# Changing a minibinder against an Alba-like protein from Euplotidae

The target was a DNA/RNA-binding protein with an Alba-like domain, from Euplotidae. Its site comprised one face of a helix, the neighbouring strands and a short loop. The binder was an 88-residue miniprotein that lay against this surface through its third and fourth helices.

Target sequence: MEGGEQHPSENLIRVSLKRNWTFYTFLAKKLLHDHEVVELHALDTAIANAVEAAECLIHNGYATLEKMHTDSVEMKRNHGGTIAKAKIFIHLKRTKDFQAIYDSYEKERNERLQSQGIEQEA

Starting design: SLIERIAELFREIGRRVLGSKGEAEAELDKLLDETVEAAYKAKSGAETARGFYRLLFRFKKIAQKNGLELSSEDKWRLLRIIKRAVKQ

Predicted complex (target, then binder):
Amino acid sequence: MEGGEQHPSENLIRVSLKRNWTFYTFLAKKLLHDHEVVELHALDTAIANAVEAAECLIHNGYATLEKMHTDSVEMKRNHGGTIAKAKIFIHLKRTKDFQAIYDSYEKERNERLQSQGIEQEA
Amino acid sequence: SLIERIAELFREIGRRVLGSKGEAEAELDKLLDETVEAAYKAKSGAETARGFYRLLFRFKKIAQKNGLELSSEDKWRLLRIIKRAVKQ
């Protein structure tokens, strides 16, 4: 039974500027498939990416905003002292309709991909 | 403009949340004017968004100092409109 316990980090996404927001939307959707709640964490300049991904998931019906908070996070330096950065914590809860929406999107995507080469002959 | 729409939302929420504390509302309004001025001089949408996100965190602090609270709904409204500035 201990081996079946989920750690919080398995449903935690650290959003950065290394990927665009669509990557984080995709990753969050995949984690929502397996977890009722997914957390997006973003520092400073990455906050907009996290908000964009969350808004996309909410607008398309995959999730609701369960809770959200903001805080300042102190980052340590080697010689002492700290710098403060803004951080956001977005908790997205899977909707009851998540699976139906997820399956419908995947069906339409697969059908579109199958038809692309044929439609070019028209 | 998007900058003006963001500023208007801050004023709307600020009046509702801080209106009972006139000095707190005035403090927010001054910071907002400074943020708007900086936004018009910003070289990128990301810089504009960063300025408004800093203002949001200061707004939260002003409210807390005065025994008032910025609701999750109001924070979410502000976060969403500010992120649109990144595309500018």
């Amino acid at each position: 039974m201990e081996g079946g316990e989920q750690h919080p980090s398995e449903n935690l996404i650290r959003v950065s500027l290394k990927r665009n927001w669509t990557f984080y939307t995709f990753l969050a959707k995949k984690l929502l498939h397996d977890h009722e709640v997914v957390e997006l964490h973003a520092l400073d300049t990455a906050i907009a990416n996290a908000v964009e991904a969350a808004e996309c998931l909410i607008h398309n019906g995959y999730a609701t905003l369960e809770k959200m908070h903001t805080d300042s996070v102190e980052m340590k330096r080697n010689h002492g002292g700290t710098i403060a950065k803004a951080k956001i914590f977005i908790h997205l809860k899977r909707t009851k309709d998540f699976q139906a929406i997820y399956d419908s999107y995947e069906k339409e995507r697969n059908e579109r991909l199958q038809s692309q080469g044929i439609e070019q002959e028209a | 403009s998007l900058i003006e729409r963001i500023a208007e939302l801050f004023r709307e929420i600020g009046r509702r949340v801080l209106g009972s504390k006139g000095e707190a509302e005035a403090e927010l309004d001054k910071l907002l004017d400074e943020t708007v001025e900086a936004a018009y001089k910003a070289k990128s949408g990301a810089e504009t968004a960063r300025g408004f996100y800093r203002l949001l965190f200061r707004f939260k602090k002003i409210a807390q100092k005065n025994g008032l609270e910025l609701s999750s709904e109001d924070k979410w409204r502000l976060l969403r409109i500010i992120k649109r500035a990144v595309k500018q």

Every structure and outcome here came from computer prediction, and none was measured. Each mutant was built on the working design, the best one so far, and compared with it. All changes were made in the binder.

## F57Y

F57, on binder helix 3, rested against the target's strand residues T70 and A86. The change gave a large rise in predicted binding and entered the working design.

The tyrosine lay across target T70, D71 and S72. Elsewhere, binder K75 gained a hydrogen bond to the backbone of target M68, while binder Y53 left target A48. A ring with a polar tip may have suited this polar stretch of strand.

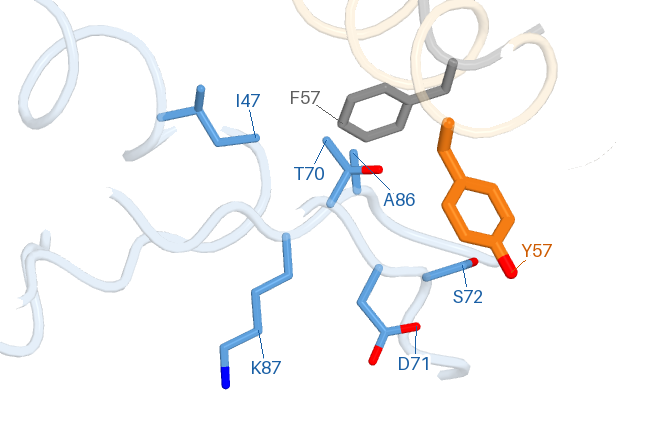
F57Y near target T70, D71, S72 and A86, with the old side chain gray, the new one orange and target residues blue. Throughout, dashed lines are the polar contacts of just the one model drawn; the text counts only contacts that most of the models share.

## W76Y

W76, on helix 4, covered a largely hydrophobic target patch formed by V51, A54, E55, I58 and L65. The W76Y mutation severely compromised predicted affinity and was discarded.

No reliable pose emerged, so there were no new contacts to inspect. At this stage, the interface may have depended on the broad tryptophan ring.

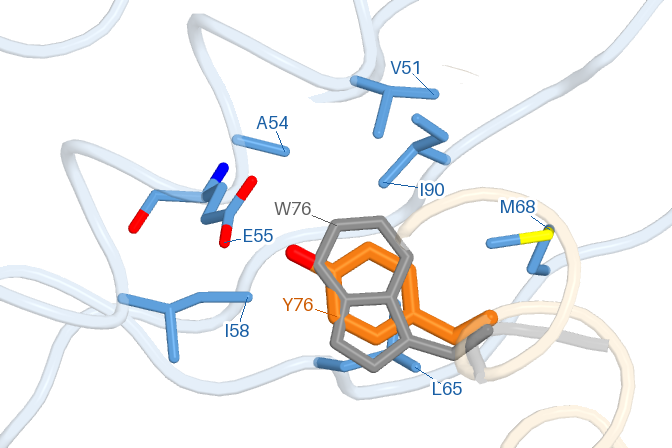
W76Y with target V51, A54, E55, I58 and L65.

## R54Y

R54, on helix 3, touched the target's A84. Predicted affinity following R54Y turned out about the same, and arginine stayed.

The tyrosine reached target A86 as well as A84. Neither this extra contact nor the loss of the positive charge seemed to matter much.

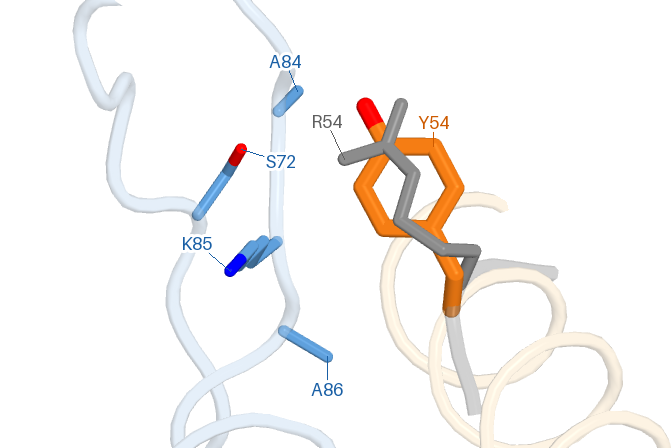
R54Y beside target A84, K85 and A86.

## R50I

R50, on helix 3, leaned on the target's loop residues D44 and T45 and formed a salt bridge with D44. Per the model, R50I probably impaired recognition of the target badly, and it was dropped.

The binder adopted a different pose, with I50 against target V51, M68 and I88. Isoleucine cannot pair with aspartate, so the change plausibly removed an anchor that helped orient the binder.

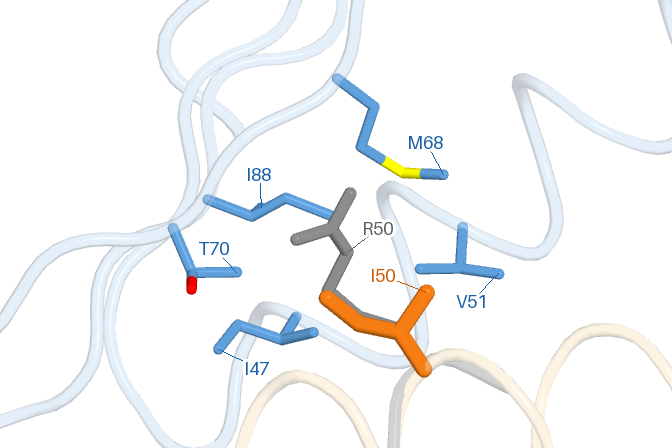
R50I near target V51, M68 and I88, with the old binder laid onto the new pose.

## Y53F and Y57F

On helix 3, Y53 touched target I47, and Y57 spanned target T70, D71 and S72. Against the working design, the pair likely lost on binding by a wide margin, so both tyrosines remained.

F53 touched target I47 and A48, while F57 kept T70 and D71 but lost S72. Undoing the earlier F57Y gain probably explained part of the fall, though Y53F was never tested alone.

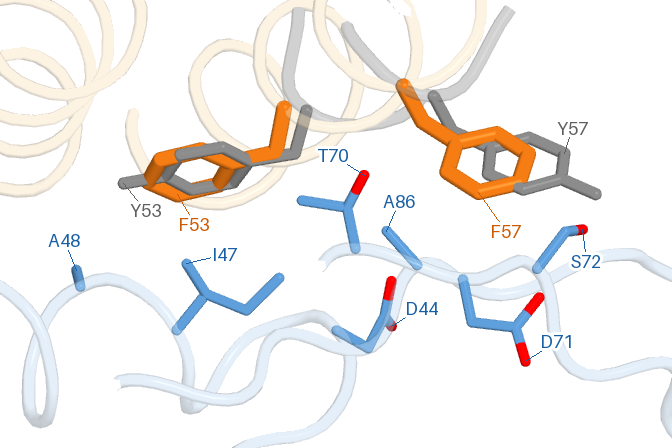
Y53F and Y57F with target I47, A48, T70, D71 and S72.

## Y57Q

Y57 lay over target T70, D71 and S72. With Y57Q, predicted binding moved downward, and the mutant was set aside.

Glutamine retained all three neighbours and hydrogen-bonded to target T70 and the backbone of D71, but binder R54 lost target A84. In this design, the added bonds apparently did not make up for the ring's flat packing surface.

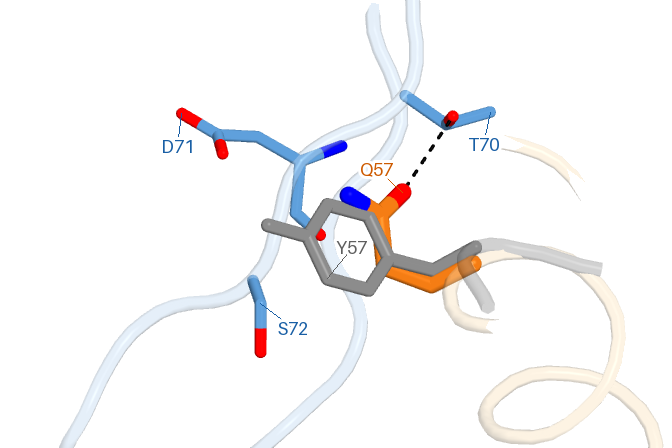
Y57Q against target T70, D71 and S72.

## K60E

K60, on helix 3, hydrogen-bonded to the backbone of target T70. The K60E mutation boosted predicted affinity and was carried forward.

Glutamate kept a backbone bond and added another hydrogen bond to T70, while binder S72 came to rest on target K67. A carboxylate is a good acceptor for a threonine hydroxyl, and removing the positive charge may also have helped.

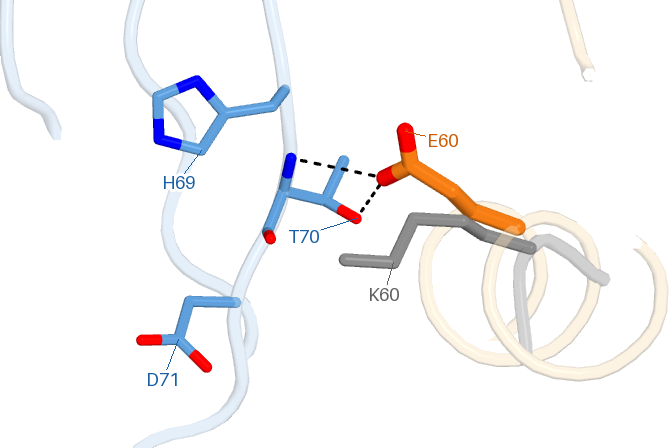
K60E beside target H69, T70 and D71.

## R80K

R80, on helix 4, lay against target E55 and formed a salt bridge with it. Computed affinity following R80K was essentially unchanged, so arginine was retained.

Lysine still touched E55 but made no salt bridge, suggesting that this ion pair contributed little.

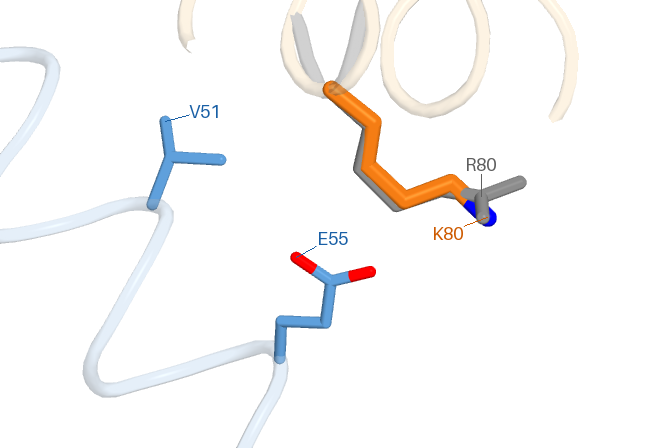
R80K near target V51 and E55.

## R54M and L79A

R54 touched target A84, and L79, on helix 4, sat against the hydrophobic target residues V51, M68 and I88. Per the model, the two changes together probably enhanced recognition, and both joined the working design.

M54 stretched along target A84, K85 and A86. A79 kept V51 and M68 but no longer reached I88, and binder E60 gained contact with target H69. Flexible methionine may have fitted the strand well, or the smaller alanine may have let the helices settle. Neither was tested alone, so the credit could not be divided.

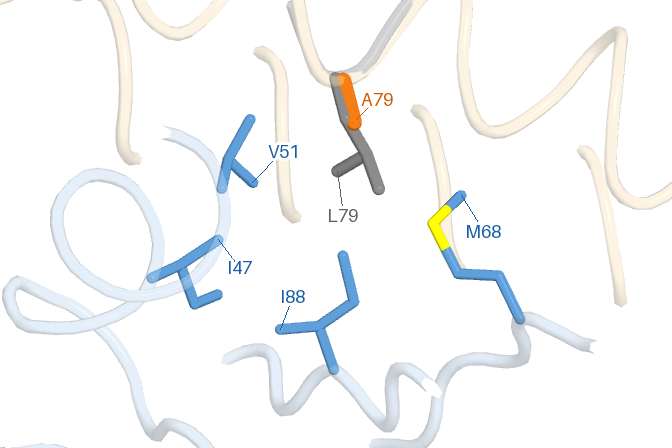
L79A with target V51, M68 and I88.

## W76Y on the updated design

W76 now touched target M68 in addition to V51, A54, E55, I58 and L65. Against the working design, W76Y likely tied on binding, and tryptophan stayed.

Tyrosine contacted only I58, L65 and M68. Binder S72 gained packing on target M68, and binder R80 lost its salt bridge. The same change had been very costly before, so the intervening changes had presumably made the interface less reliant on this ring.

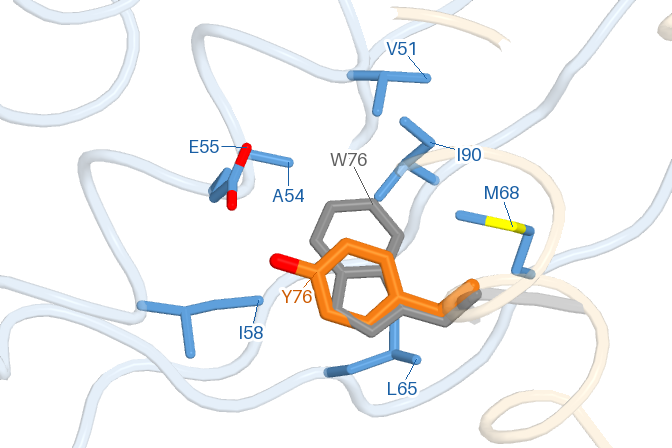
W76Y with target V51, I58, L65 and M68.

## S72D

The binder's S72, on helix 4, touched target K67 and hydrogen-bonded to the backbone of M68. Predicted binding showed no clear movement with S72D, which was not kept.

Aspartate preserved both interactions but formed no salt bridge with K67, perhaps explaining why its charge brought no benefit. Binder R50 lost target T45, and binder R80 lost its salt bridge.

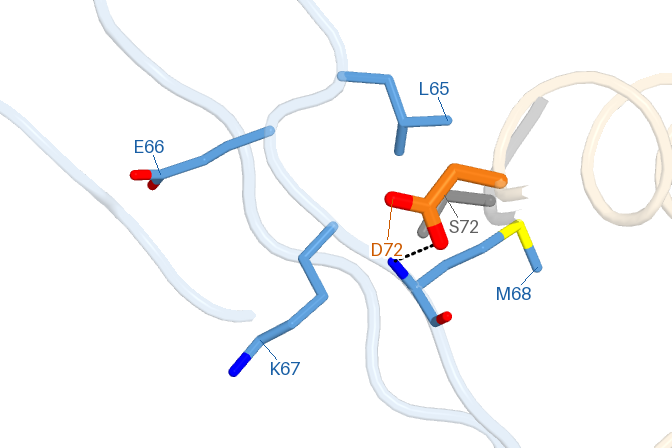
Binder S72D near target K67 and M68.

## R80K on the updated design

R80 still formed its salt bridge with target E55. The R80K mutation spared predicted affinity, and the working design stood.

As before, lysine kept the packing and lost the bridge, which again appeared dispensable.

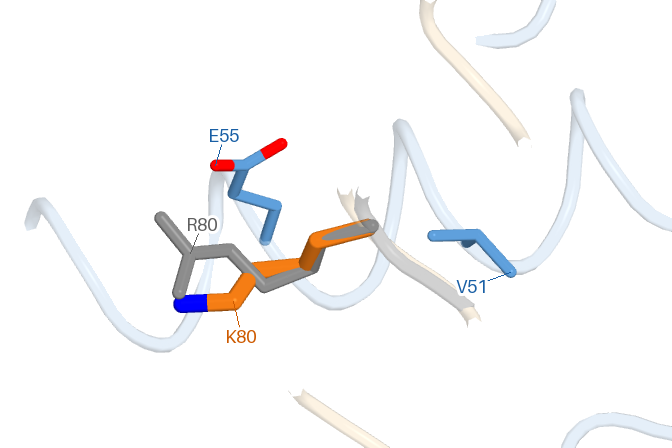
R80K beside target V51 and E55.

## E60R

E60 touched target H69 and made hydrogen bonds to T70, including its backbone. Modelled affinity following E60R turned out lower, so glutamate remained.

Arginine made the same set of contacts, leaving the drop without a direct explanation. Since both lysine and arginine fared worse than glutamate, this position may have preferred a negative charge or a shorter side chain.

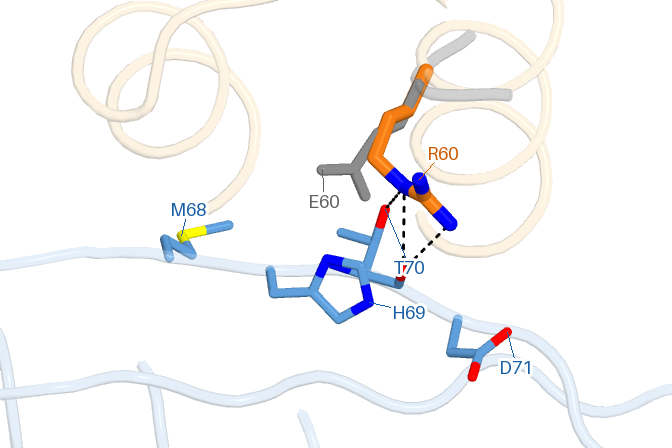
E60R with target H69, T70 and D71.

## W76F

W76 covered the target patch bounded by V51, I58, L65 and M68. Per the model, W76F probably left recognition intact, but it was not adopted.

Phenylalanine lost only V51 among its neighbours. Binder S72 gained packing on target M68, and binder R80 lost its salt bridge. A single aromatic ring now seemed sufficient for this patch.

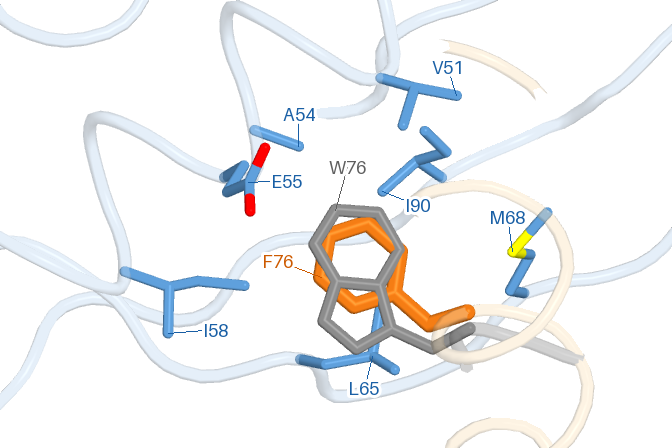
W76F with target V51, A54, I58, L65 and M68.

## Y53Q and Y57A

Y53 rested on target I47, and Y57 on target T70, D71 and S72. Against the working design, this double mutant likely drew level on binding, and the tyrosines were kept.

Q53 still touched I47, whereas A57 only grazed the strand. Binder M54 picked up target S72, perhaps filling in for the missing ring. Tyrosine 57 thus appeared less important here than in the earlier designs.

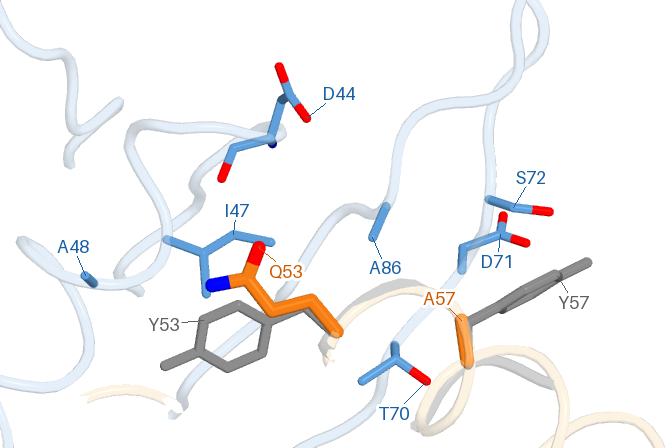
Y53Q and Y57A near target I47, T70, D71 and S72.

## Y57F and W76F

Y57 lay on the target's T70 to S72 stretch, and W76 on the patch around I58. Predicted binding held roughly steady with both replaced, and neither change was taken forward.

F57 kept all three neighbours. F76 behaved as it had alone, losing target V51, with the same shifts at binder S72 and R80. Because W76F alone had been neutral, the hydroxyl at 57 was probably no longer needed.

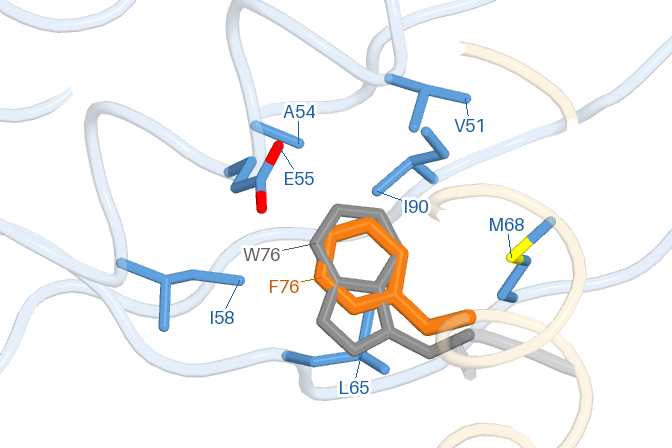
W76F in the double mutant, with target A54, I58, L65 and M68.

## Y53M

Y53 had one target partner, I47. The Y53M mutation left predicted affinity about where it was, and tyrosine stayed.

Methionine kept that contact. Binder S72 gained packing on target M68, while binder R50 and A79 lost target T45 and V51, respectively. Covering I47 apparently did not require an aromatic ring.

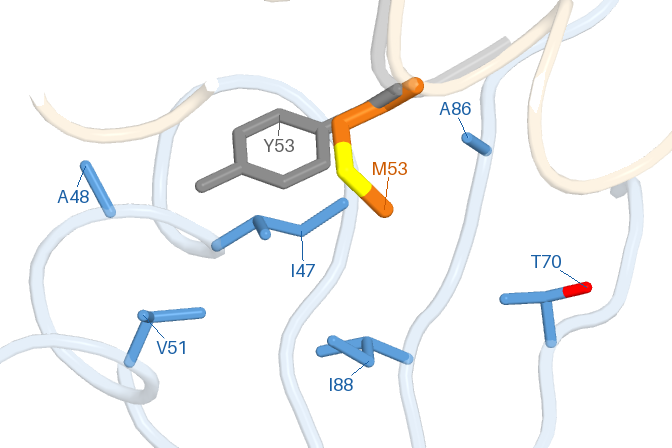
Y53M near target I47, A48 and V51.

## E73Q

E73, on helix 4, only brushed target L65. Expected affinity following E73Q was much the same, so the change was not retained.

Glutamine was equally remote from L65, and binder S72 gained packing on target M68. The charge presumably mattered little at the rim of the interface.

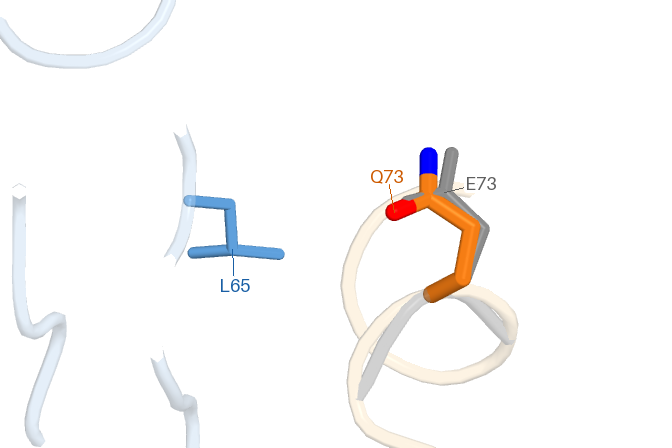
E73Q beside target L65.

## R80M

R80 paired with target E55. Per the model, R80M probably left recognition undisturbed, and the working design was unchanged.

Methionine lay against E55 without any charge. Together with the lysine mutants, this suggested that the position did not need a salt bridge.

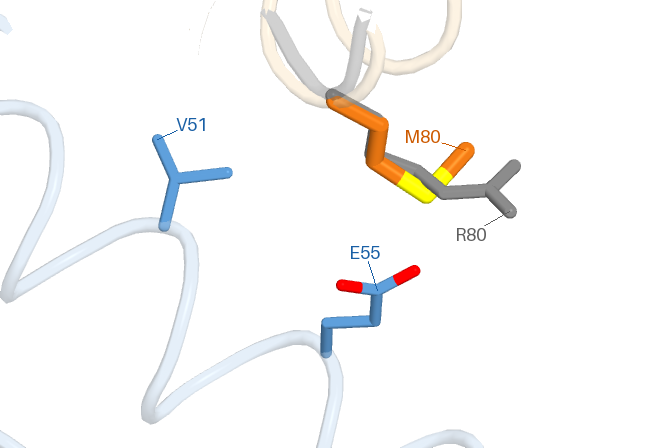
R80M with target V51 and E55.

## The resulting design

The best design overall carried R54M, F57Y, K60E and L79A. Its predicted binding was far better than that of the starting design, and its interface was modelled with confidence.

Final design: SLIERIAELFREIGRRVLGSKGEAEAELDKLLDETVEAAYKAKSGAETARGFYMLLYRFEKIAQKNGLELSSEDKWRLARIIKRAVKQ

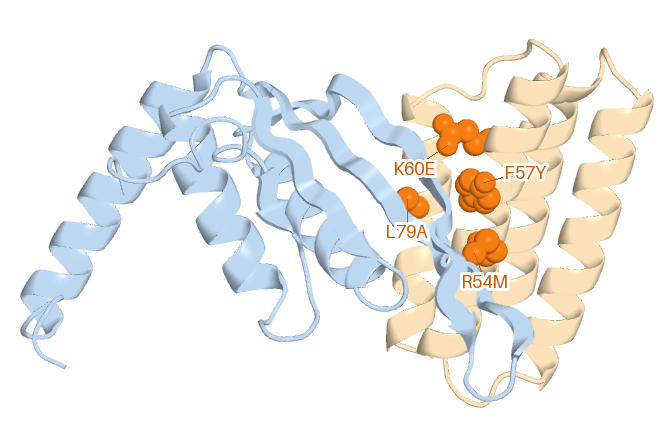
The whole final complex, with the target pale blue, the binder pale orange and the side chains that differ from the start as orange spheres.

## What this target wanted from a binder

On helix 3, the predictions favored arginine at 50, paired with target D44, and glutamate at 60, hydrogen-bonded to target T70. Tyrosine at 57 gave a large early gain along target T70 to S72, although later designs tolerated its replacement. Methionine at 54, lying along target A84 to A86, was favored in combination with a small alanine at 79, facing target V51 and M68.

On helix 4, the predictions favored an aromatic residue at 76 over the hydrophobic patch around target I58, L65 and M68. Tryptophan was the safest choice, with smaller rings tolerated in the improved design. Binder S72 and K75 bonded to the backbone of target M68, K83 formed salt bridges with target E52 and E55, and V86 covered target A48. The last three of these binder residues were never varied, so their importance remained untested.

Binder positions 53, 72, 73 and 80 accepted alternatives in the improved design without predicted benefit. The predictions argued against isoleucine at 50, a long basic residue at 60, and replacing the tyrosine at 57 or the tryptophan at 76 before the rest of the interface was well established.